# Side-chain changes in a minibinder against a Sphingomonas acyl-CoA thioesterase

The target was an acyl-CoA thioesterase from Sphingomonas.

Target sequence: MIATAASPGAQQDDEGYLLTGLGVIHPWLCDAMGHLTTRFYTAFFDDASWHLFAELGYVEATARAEGWGWADVVTTTEYKGEIGAGGLIRVKSRIIAIGNSSLAAEHLLCERSSGAVCARMEAKTVCFDLVARRSRPLPDSIRAAATGMLPAAAA

Starting binder sequence: GKSATVYLRSAKNPDVKYEVTYDSDDDEIVVRWDGYTVEYDDIEKAKAYLSEISSEEAKINEFLSIVKELR

The two are predicted to dock like this:
Amino acid sequence: MIATAASPGAQQDDEGYLLTGLGVIHPWLCDAMGHLTTRFYTAFFDDASWHLFAELGYVEATARAEGWGWADVVTTTEYKGEIGAGGLIRVKSRIIAIGNSSLAAEHLLCERSSGAVCARMEAKTVCFDLVARRSRPLPDSIRAAATGMLPAAAA
Amino acid sequence: GKSATVYLRSAKNPDVKYEVTYDSDDDEIVVRWDGYTVEYDDIEKAKAYLSEISSEEAKINEFLSIVKELR
């Protein structure tokens, strides 16, 4: 069998998640008890959000030149389990809601070896008109890409 | 506000049912299933999406006719 190169993070798993992050839990990311601190959970999830939006076709410089961007509305994080120094993690992400002007996404920070979910973050983000300083409809291409990631649209 | 609801079976997975609602207060068609949500404020875009995800065209058309009356 001859394997062809696949785009990293472009393939959804059986539950619709894209791989949006890989990490090593270095000791300096941990508290005195040797566990990943809340600050760095947030950092991994923020990075994952950028990768998810990139998979939707978001390019920051292009969006800014066109006069739009994103504004976070709300995030909710559930911490399900500790992960210690030396741990390997994956972050996986999926779109869960598409509004007229907004996207909601779910991100899971998982231990690589067991697959255990260590934390879950749900985020709602609004497409924002930088000139008018208010929300605006999702660009058509972004809406189409997000819709295509949903299970109903995926074969 | 006035509202309408229809349940459509997925064309691709018969175990999946979509809950499709319209409420005149929001003036949006909302599609929900398995924790997912998609909203449309344009009836023609909603029709295109519903026809893509479900083969129940008669129910889709009846629902959209009701939405037009409530709007």
């Amino acid at each position: 069998m001859i394997a062809t190169a696949a785009s990293p993070g472009a393939q959804q798993d059986d539950e619709g998640y894209l791989l949006t992050g890989l990490g090593v839990i270095h000791p300096w990311l941990c508290d005195a008890m040797g566990h990943l601190t809340t600050r760095f959970y947030t950092a991994f999830f923020d990075d994952a959000s950028w990768h998810l939006f990139a998979e939707l076709g978001y390019v920051e410089a292009t969006a800014r030149a066109e006069g739009w961007g994103w504004a976070d509305v709300v995030t909710t994080t559930e911490y399900k389990g500790e992960i210690g120094a030396g741990g390997l993690i994956r972050v996986k992400s999926r779109i869960i809601a598409i509004g007229n002007s907004s996207l909601a996404a779910e991100h899971l920070l998982c231990e690589r070896s067991s697959g255990a979910v260590c934390a879950r973050m749900e985020a709602k983000t609004v497409c924002f008109d930088l000139v008018a300083r208010r929300s605006r409809p999702l660009p058509d291409s972004i809406r189409a890409a997000a819709t295509g990631m949903l299970p109903a649209a995926a074969a | 506000g006035k509202s309408a609801t229809v349940y459509l079976r997925s064309a691709k997975n018969p175990d999946v049912k979509y809950e499709v609602t319209y409420d005149s207060d929001d003036d949006e068609i909302v599609v929900r299933w398995d924790g997912y949500t998609v909203e449309y404020d344009d009836i023609e875009k909603a029709k295109a999406y519903l026809s893509e995800i479900s083969s129940e065209e008669a129910k889709i058309n009846e629902f959209l006719s009701i939405v037009k009356e409530l709007r």

All structures here were predicted, and every outcome was computed from them rather than measured.

## 1. E39M

The change E39M, in the binder's fourth strand, was predicted to be neutral, so the starting design remained the incumbent. Glutamate and methionine alike made a backbone-to-backbone hydrogen bond with target I98, lay against target G99 and bonded through their main chain to target R143. The neighbouring binder V38 lost its contact with target I98. The hydrogen bonds at position 39 did not involve the side chain, which probably made its charge dispensable.

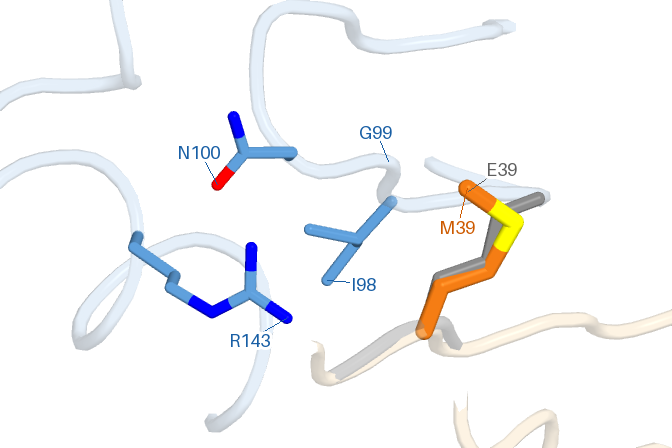
E39M, with the old side chain in gray, the new one in orange, and target I98, G99, N100 and R143 in blue. Throughout, dashed lines are the polar contacts of just the one model drawn; the description keeps to bonds found in a majority of the models.

## 2. Y36Q

Y36Q, in the same strand, ranked far lower than the incumbent and was dropped. The tyrosine had hydrogen-bonded to target R94 and rested against target I96, L150 and P151. With glutamine, the binder could not be placed with confidence. Glutamine can form hydrogen bonds but has no ring, so the likely loss was the broad surface covering those nonpolar residues.

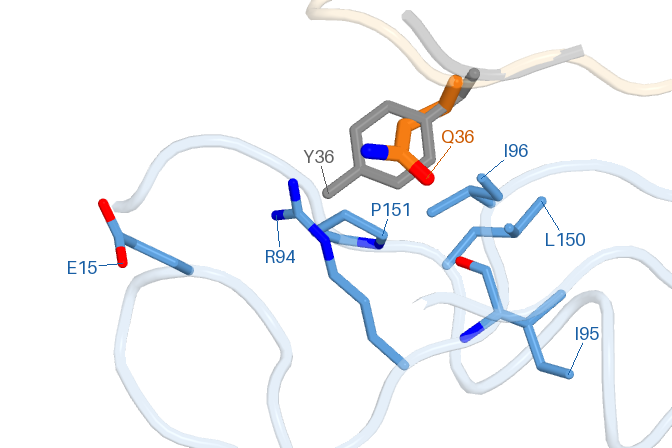
Y36Q, shown with target E15, R94, I95, I96, L150 and P151.

## 3. Y36F

With Y36F the modelled interface improved, and this variant became the incumbent. Removing the hydroxyl ended the hydrogen bond to target R94, but phenylalanine lay against that arginine and still met target I96 and P151, though no longer L150. Taken with the glutamine result, this suggested that the aromatic ring was the useful part of tyrosine. A hydroxyl in a largely nonpolar site can cost more in lost hydration than its hydrogen bond repays.

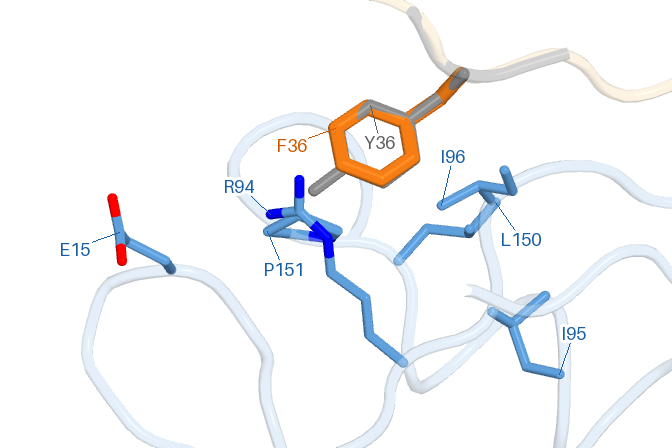
Y36F among target residues including R94, I96, L150 and P151.

## 4. V38N

Predicted binding was far weaker with V38N, and the incumbent kept its valine. This fourth-strand residue had made a hydrophobic contact with target I98, whereas the asparagine variant gave no reliable model of the complex. The two side chains are similar in size, so polarity was a plausible cause, as was asparagine's lower preference for strands.

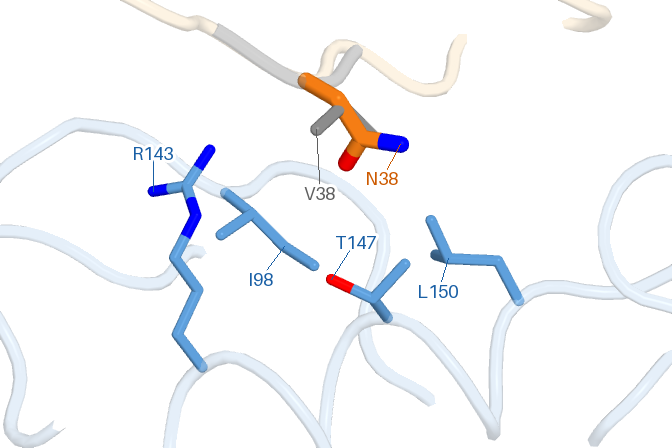
V38N overlaid on the earlier design's pose, with target I98, R143, T147 and L150.

## 5. T37S

T37S came out ahead in the prediction and was carried forward alongside Y36F. Threonine, in the fourth strand, had paired its backbone with target I96 and I98 while touching target A97. Serine kept the pairing and gave up the A97 contact. The contacts alone did not explain the gain, though losing a methyl group may have let the binder and target strands settle together more comfortably.

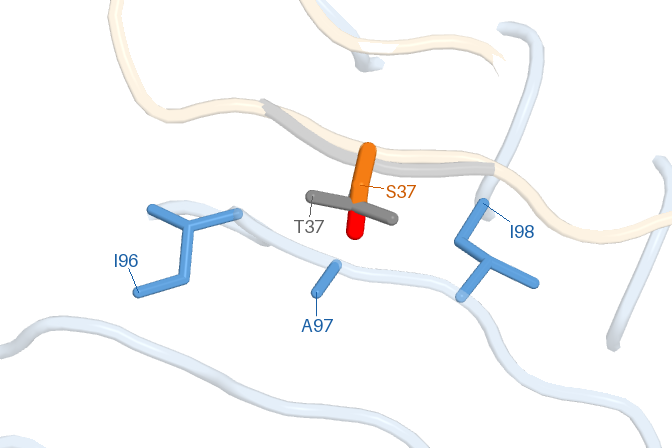
T37S beside target I96, A97 and I98.

## 6. Y18P

Y18P, in the binder's second strand, was predicted to be deleterious and was not kept. In the incumbent, the tyrosine leaned on target A153 and hydrogen-bonded to its backbone. Proline made no consistent contact with the target, and a new contact between binder K12 and target A155 did not make up the difference. The change probably loosened the hold on the target's C-terminal tail, and proline may also have disturbed the binder's own sheet.

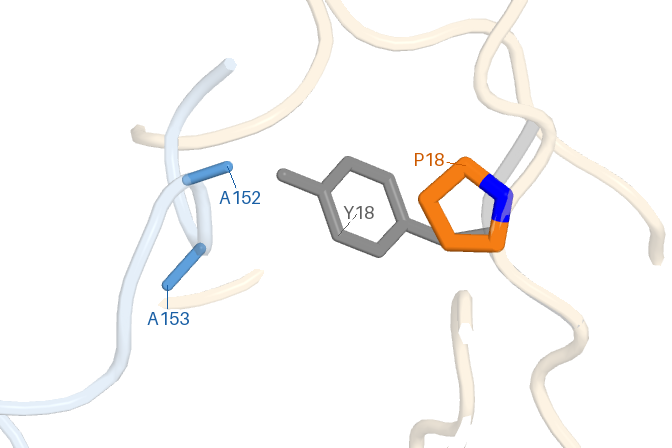
Y18P, shown with target A152 and A153.

## 7. F36G

The modelled interface deteriorated sharply with F36G, leaving the incumbent in place. Phenylalanine had spanned target R94, I96 and P151, and without it the binder's position became uncertain. Glycine offers no side chain to cover that surface and adds flexibility to a strand. The result supported the idea that the ring served as an anchor between the target's strand and its tail.

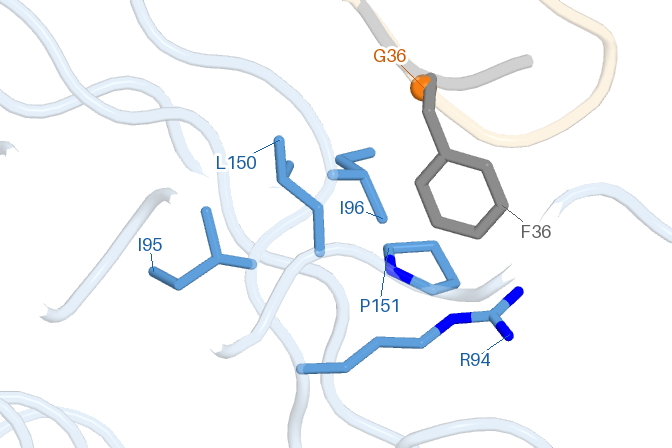
F36G, with target R94, I95, I96, L150 and P151.

## 8. F36P

F36P came out far behind in the prediction and was discarded. In place of the ring's contacts with target R94, I96 and P151, there was again no dependable binding arrangement. Proline is nonpolar, but its small ring cannot reach as far as a phenyl group. It also lacks a backbone NH and fits poorly in strands, so it may have upset the pairing made by the adjacent binder S37.

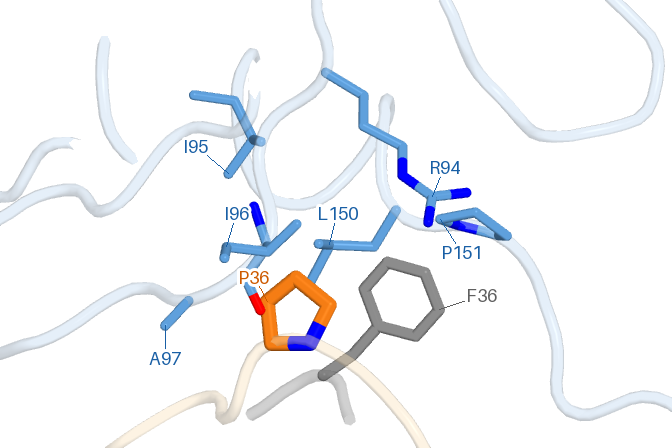
F36P superimposed on the earlier design's pose, with target residues including R94, I96, A97 and P151.

## 9. V16A

V16A, in a binder loop, ranked far higher and joined Y36F/T37S in the incumbent. Valine had touched target A153, A154 and A155, the very end of the chain. Alanine touched only A153 and A154, while binder N13 gained a hydrogen bond to the backbone of target A153. The smaller side chain may have let the tail lie closer to the loop, where its backbone could find a polar partner.

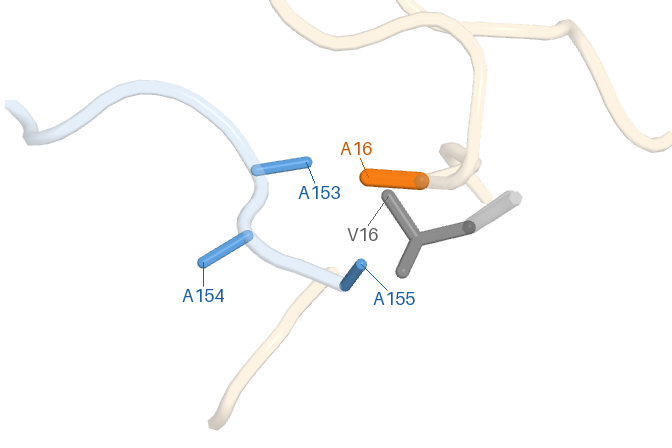
V16A next to target A153, A154 and A155.

## 10. S37G

S37G was predicted to be strongly deleterious, so serine stayed. Glycine made the same main-chain hydrogen bonds with target I96 and I98 as serine had, and the contacts therefore did not account for the drop. One possibility was that its flexibility made the pairing strand more costly to hold in shape. Trimming threonine to serine had helped in the prediction, but the benefit did not extend to removing the side chain altogether.

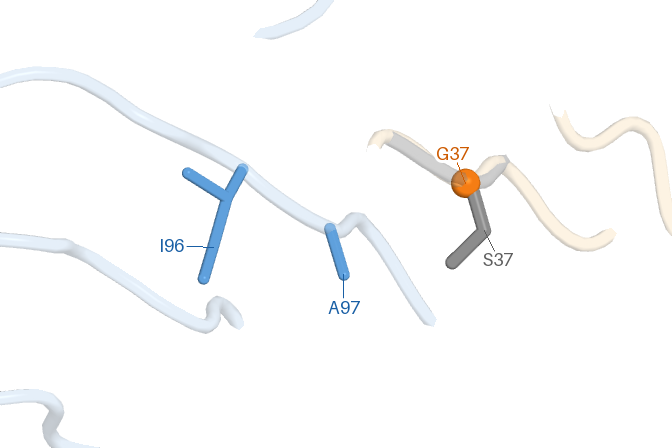
S37G, shown with target I96 and A97.

## 11. A16M

With A16M, predicted binding was much weaker, and the incumbent was unchanged. Methionine retained alanine's contacts with target A153 and A154 and also reached A155, as valine once had. Both larger residues thus touched more of the tail and ranked far below alanine. This pointed to a preference for a small side chain, perhaps because bulk held the tail in a less favorable position.

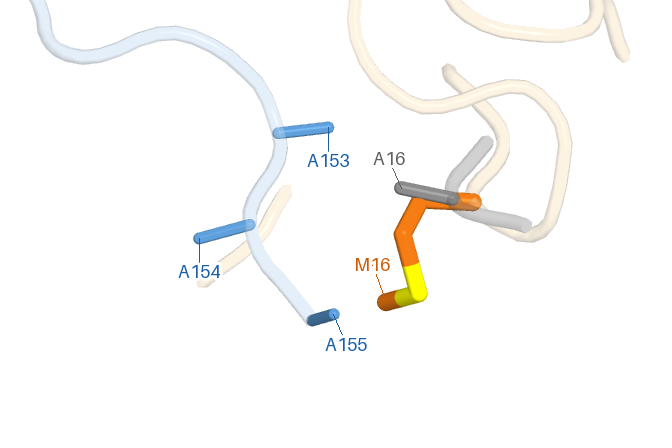
A16M alongside target A153, A154 and A155.

## 12. W33L

W33L, in the binder's third strand, ranked far lower and was set aside. Tryptophan had lain against target L150 and A153 and hydrogen-bonded to the backbone of target P151. The prediction could not settle on a placement for the leucine variant. Leucine is hydrophobic but has neither the wide face of the indole nor its NH donor, and either loss could have mattered.

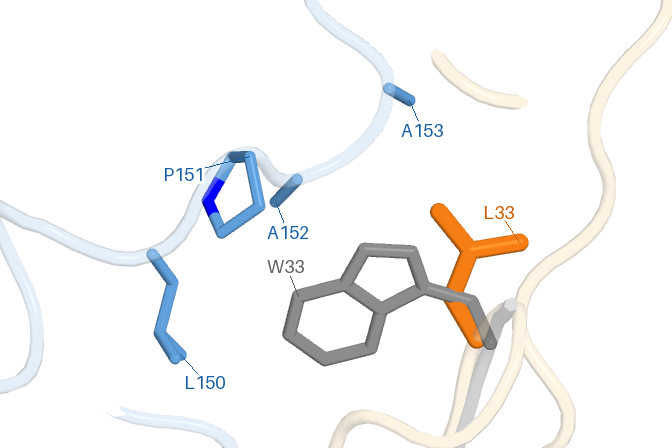
W33L, with target L150, P151, A152 and A153.

## 13. E39I

E39I came out about level with the incumbent in the prediction, and glutamate was retained. Isoleucine preserved the main-chain hydrogen bonds to target I98 and R143 and the contact with target G99, although binder Y40 no longer rested on R143. Charged, flexible nonpolar and branched nonpolar side chains had all fared alike here, suggesting that position 39 contributed mainly through its backbone.

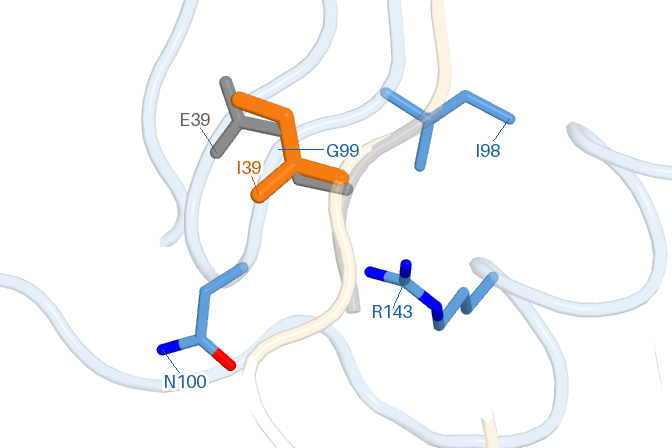
E39I near target I98, G99, N100 and R143.

## 14. N13Y

The loop change N13Y made the modelled interface deteriorate greatly and was rejected. Asparagine had supplied the hydrogen bond to the backbone of target A153 that appeared with V16A. With tyrosine, no trustworthy complex emerged. A large ring probably could not reproduce the short amide's bonding geometry, and it may also have crowded the target's tail.

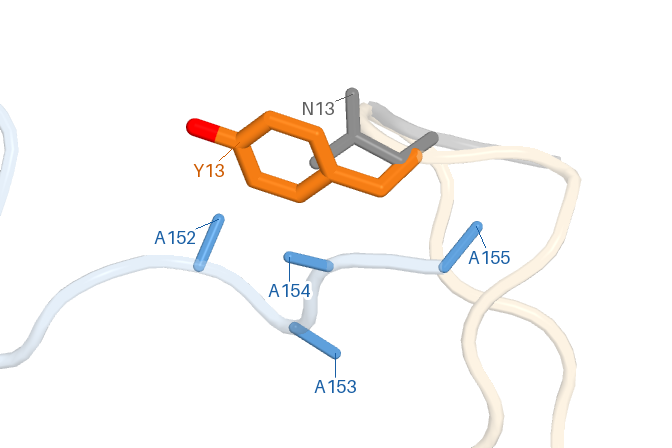
N13Y laid over the earlier design's pose, with target A152, A153, A154 and A155.

## 15. V38F

V38F fell far behind the incumbent in the prediction and was not adopted. Valine had sat against target I98, while the phenylalanine variant had no well-defined position on the target. Hydrophobicity alone was apparently not enough, and the ring may have been too large for the space. Together with V38N, this suggested a need for a side chain both compact and nonpolar.

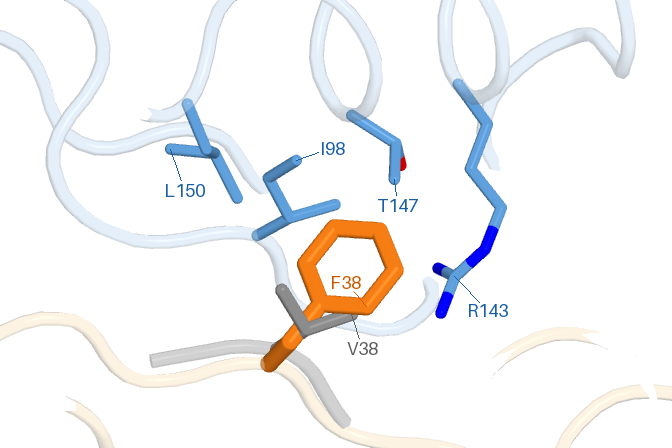
V38F placed on the earlier design's pose, with target I98, R143, T147 and L150.

## 16. D41Y

Predicted binding was weaker with D41Y, in the loop after the binder's fourth strand, and aspartate was kept. Aspartate had only grazed target N100, whereas tyrosine lay against it. The added contact did not explain the decline. A ring may have gained little against this polar residue, or aspartate may have better suited the binder's own loop.

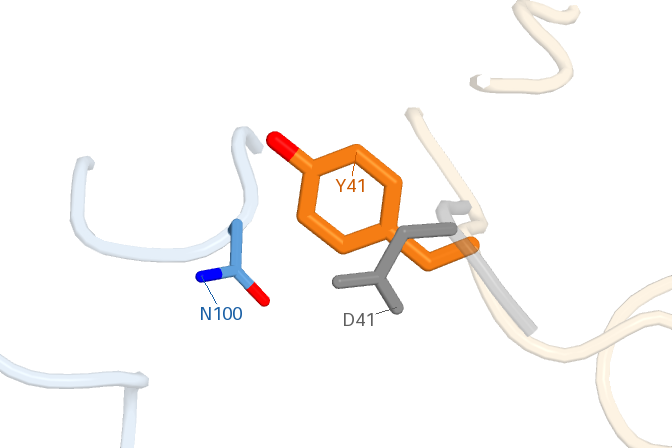
D41Y, shown with target N100.

## The resulting design

The best design overall was V16A/Y36F/T37S. It ranked far higher than the starting design, and its interface was predicted with confidence. Each retained change made a side chain smaller, with V16A giving the largest predicted step.

Final binder sequence: GKSATVYLRSAKNPDAKYEVTYDSDDDEIVVRWDGFSVEYDDIEKAKAYLSEISSEEAKINEFLSIVKELR

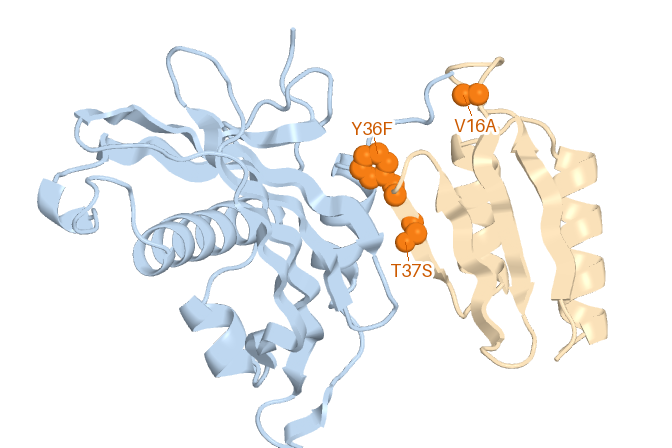
The whole final complex, with the target in pale blue, the binder in pale orange and the side chains changed by V16A/Y36F/T37S as orange spheres.

## What this target wanted from a binder

The predictions favored a binder strand paired with target I96 and I98 through the backbone of binder positions 37 and 39. Serine ranked best of the residues tried at 37, while 39 accepted glutamate, methionine or isoleucine. Along that strand, the models preferred an aromatic ring at 36, especially phenylalanine, against target R94, I96 and P151, and a compact valine at 38 against target I98.

At the target's C-terminal tail, the predictions favored tryptophan at binder position 33, tyrosine at 18 and asparagine at 13, each bonded to the tail's backbone, with a small alanine at 16. Binder D34 also bonded to the backbone of target A154, and binder Y40 and Y49 met target R143 and T147 respectively, but these positions were not varied, so their importance remained untested.

The changes to avoid, by these predictions, were glycine at binder 36 or 37, proline at 18 or 36, polar amides at 36 or 38, leucine at 33, and bulky replacements at 13, 16, 38 or 41. Touching more of the target did not by itself strengthen predicted binding.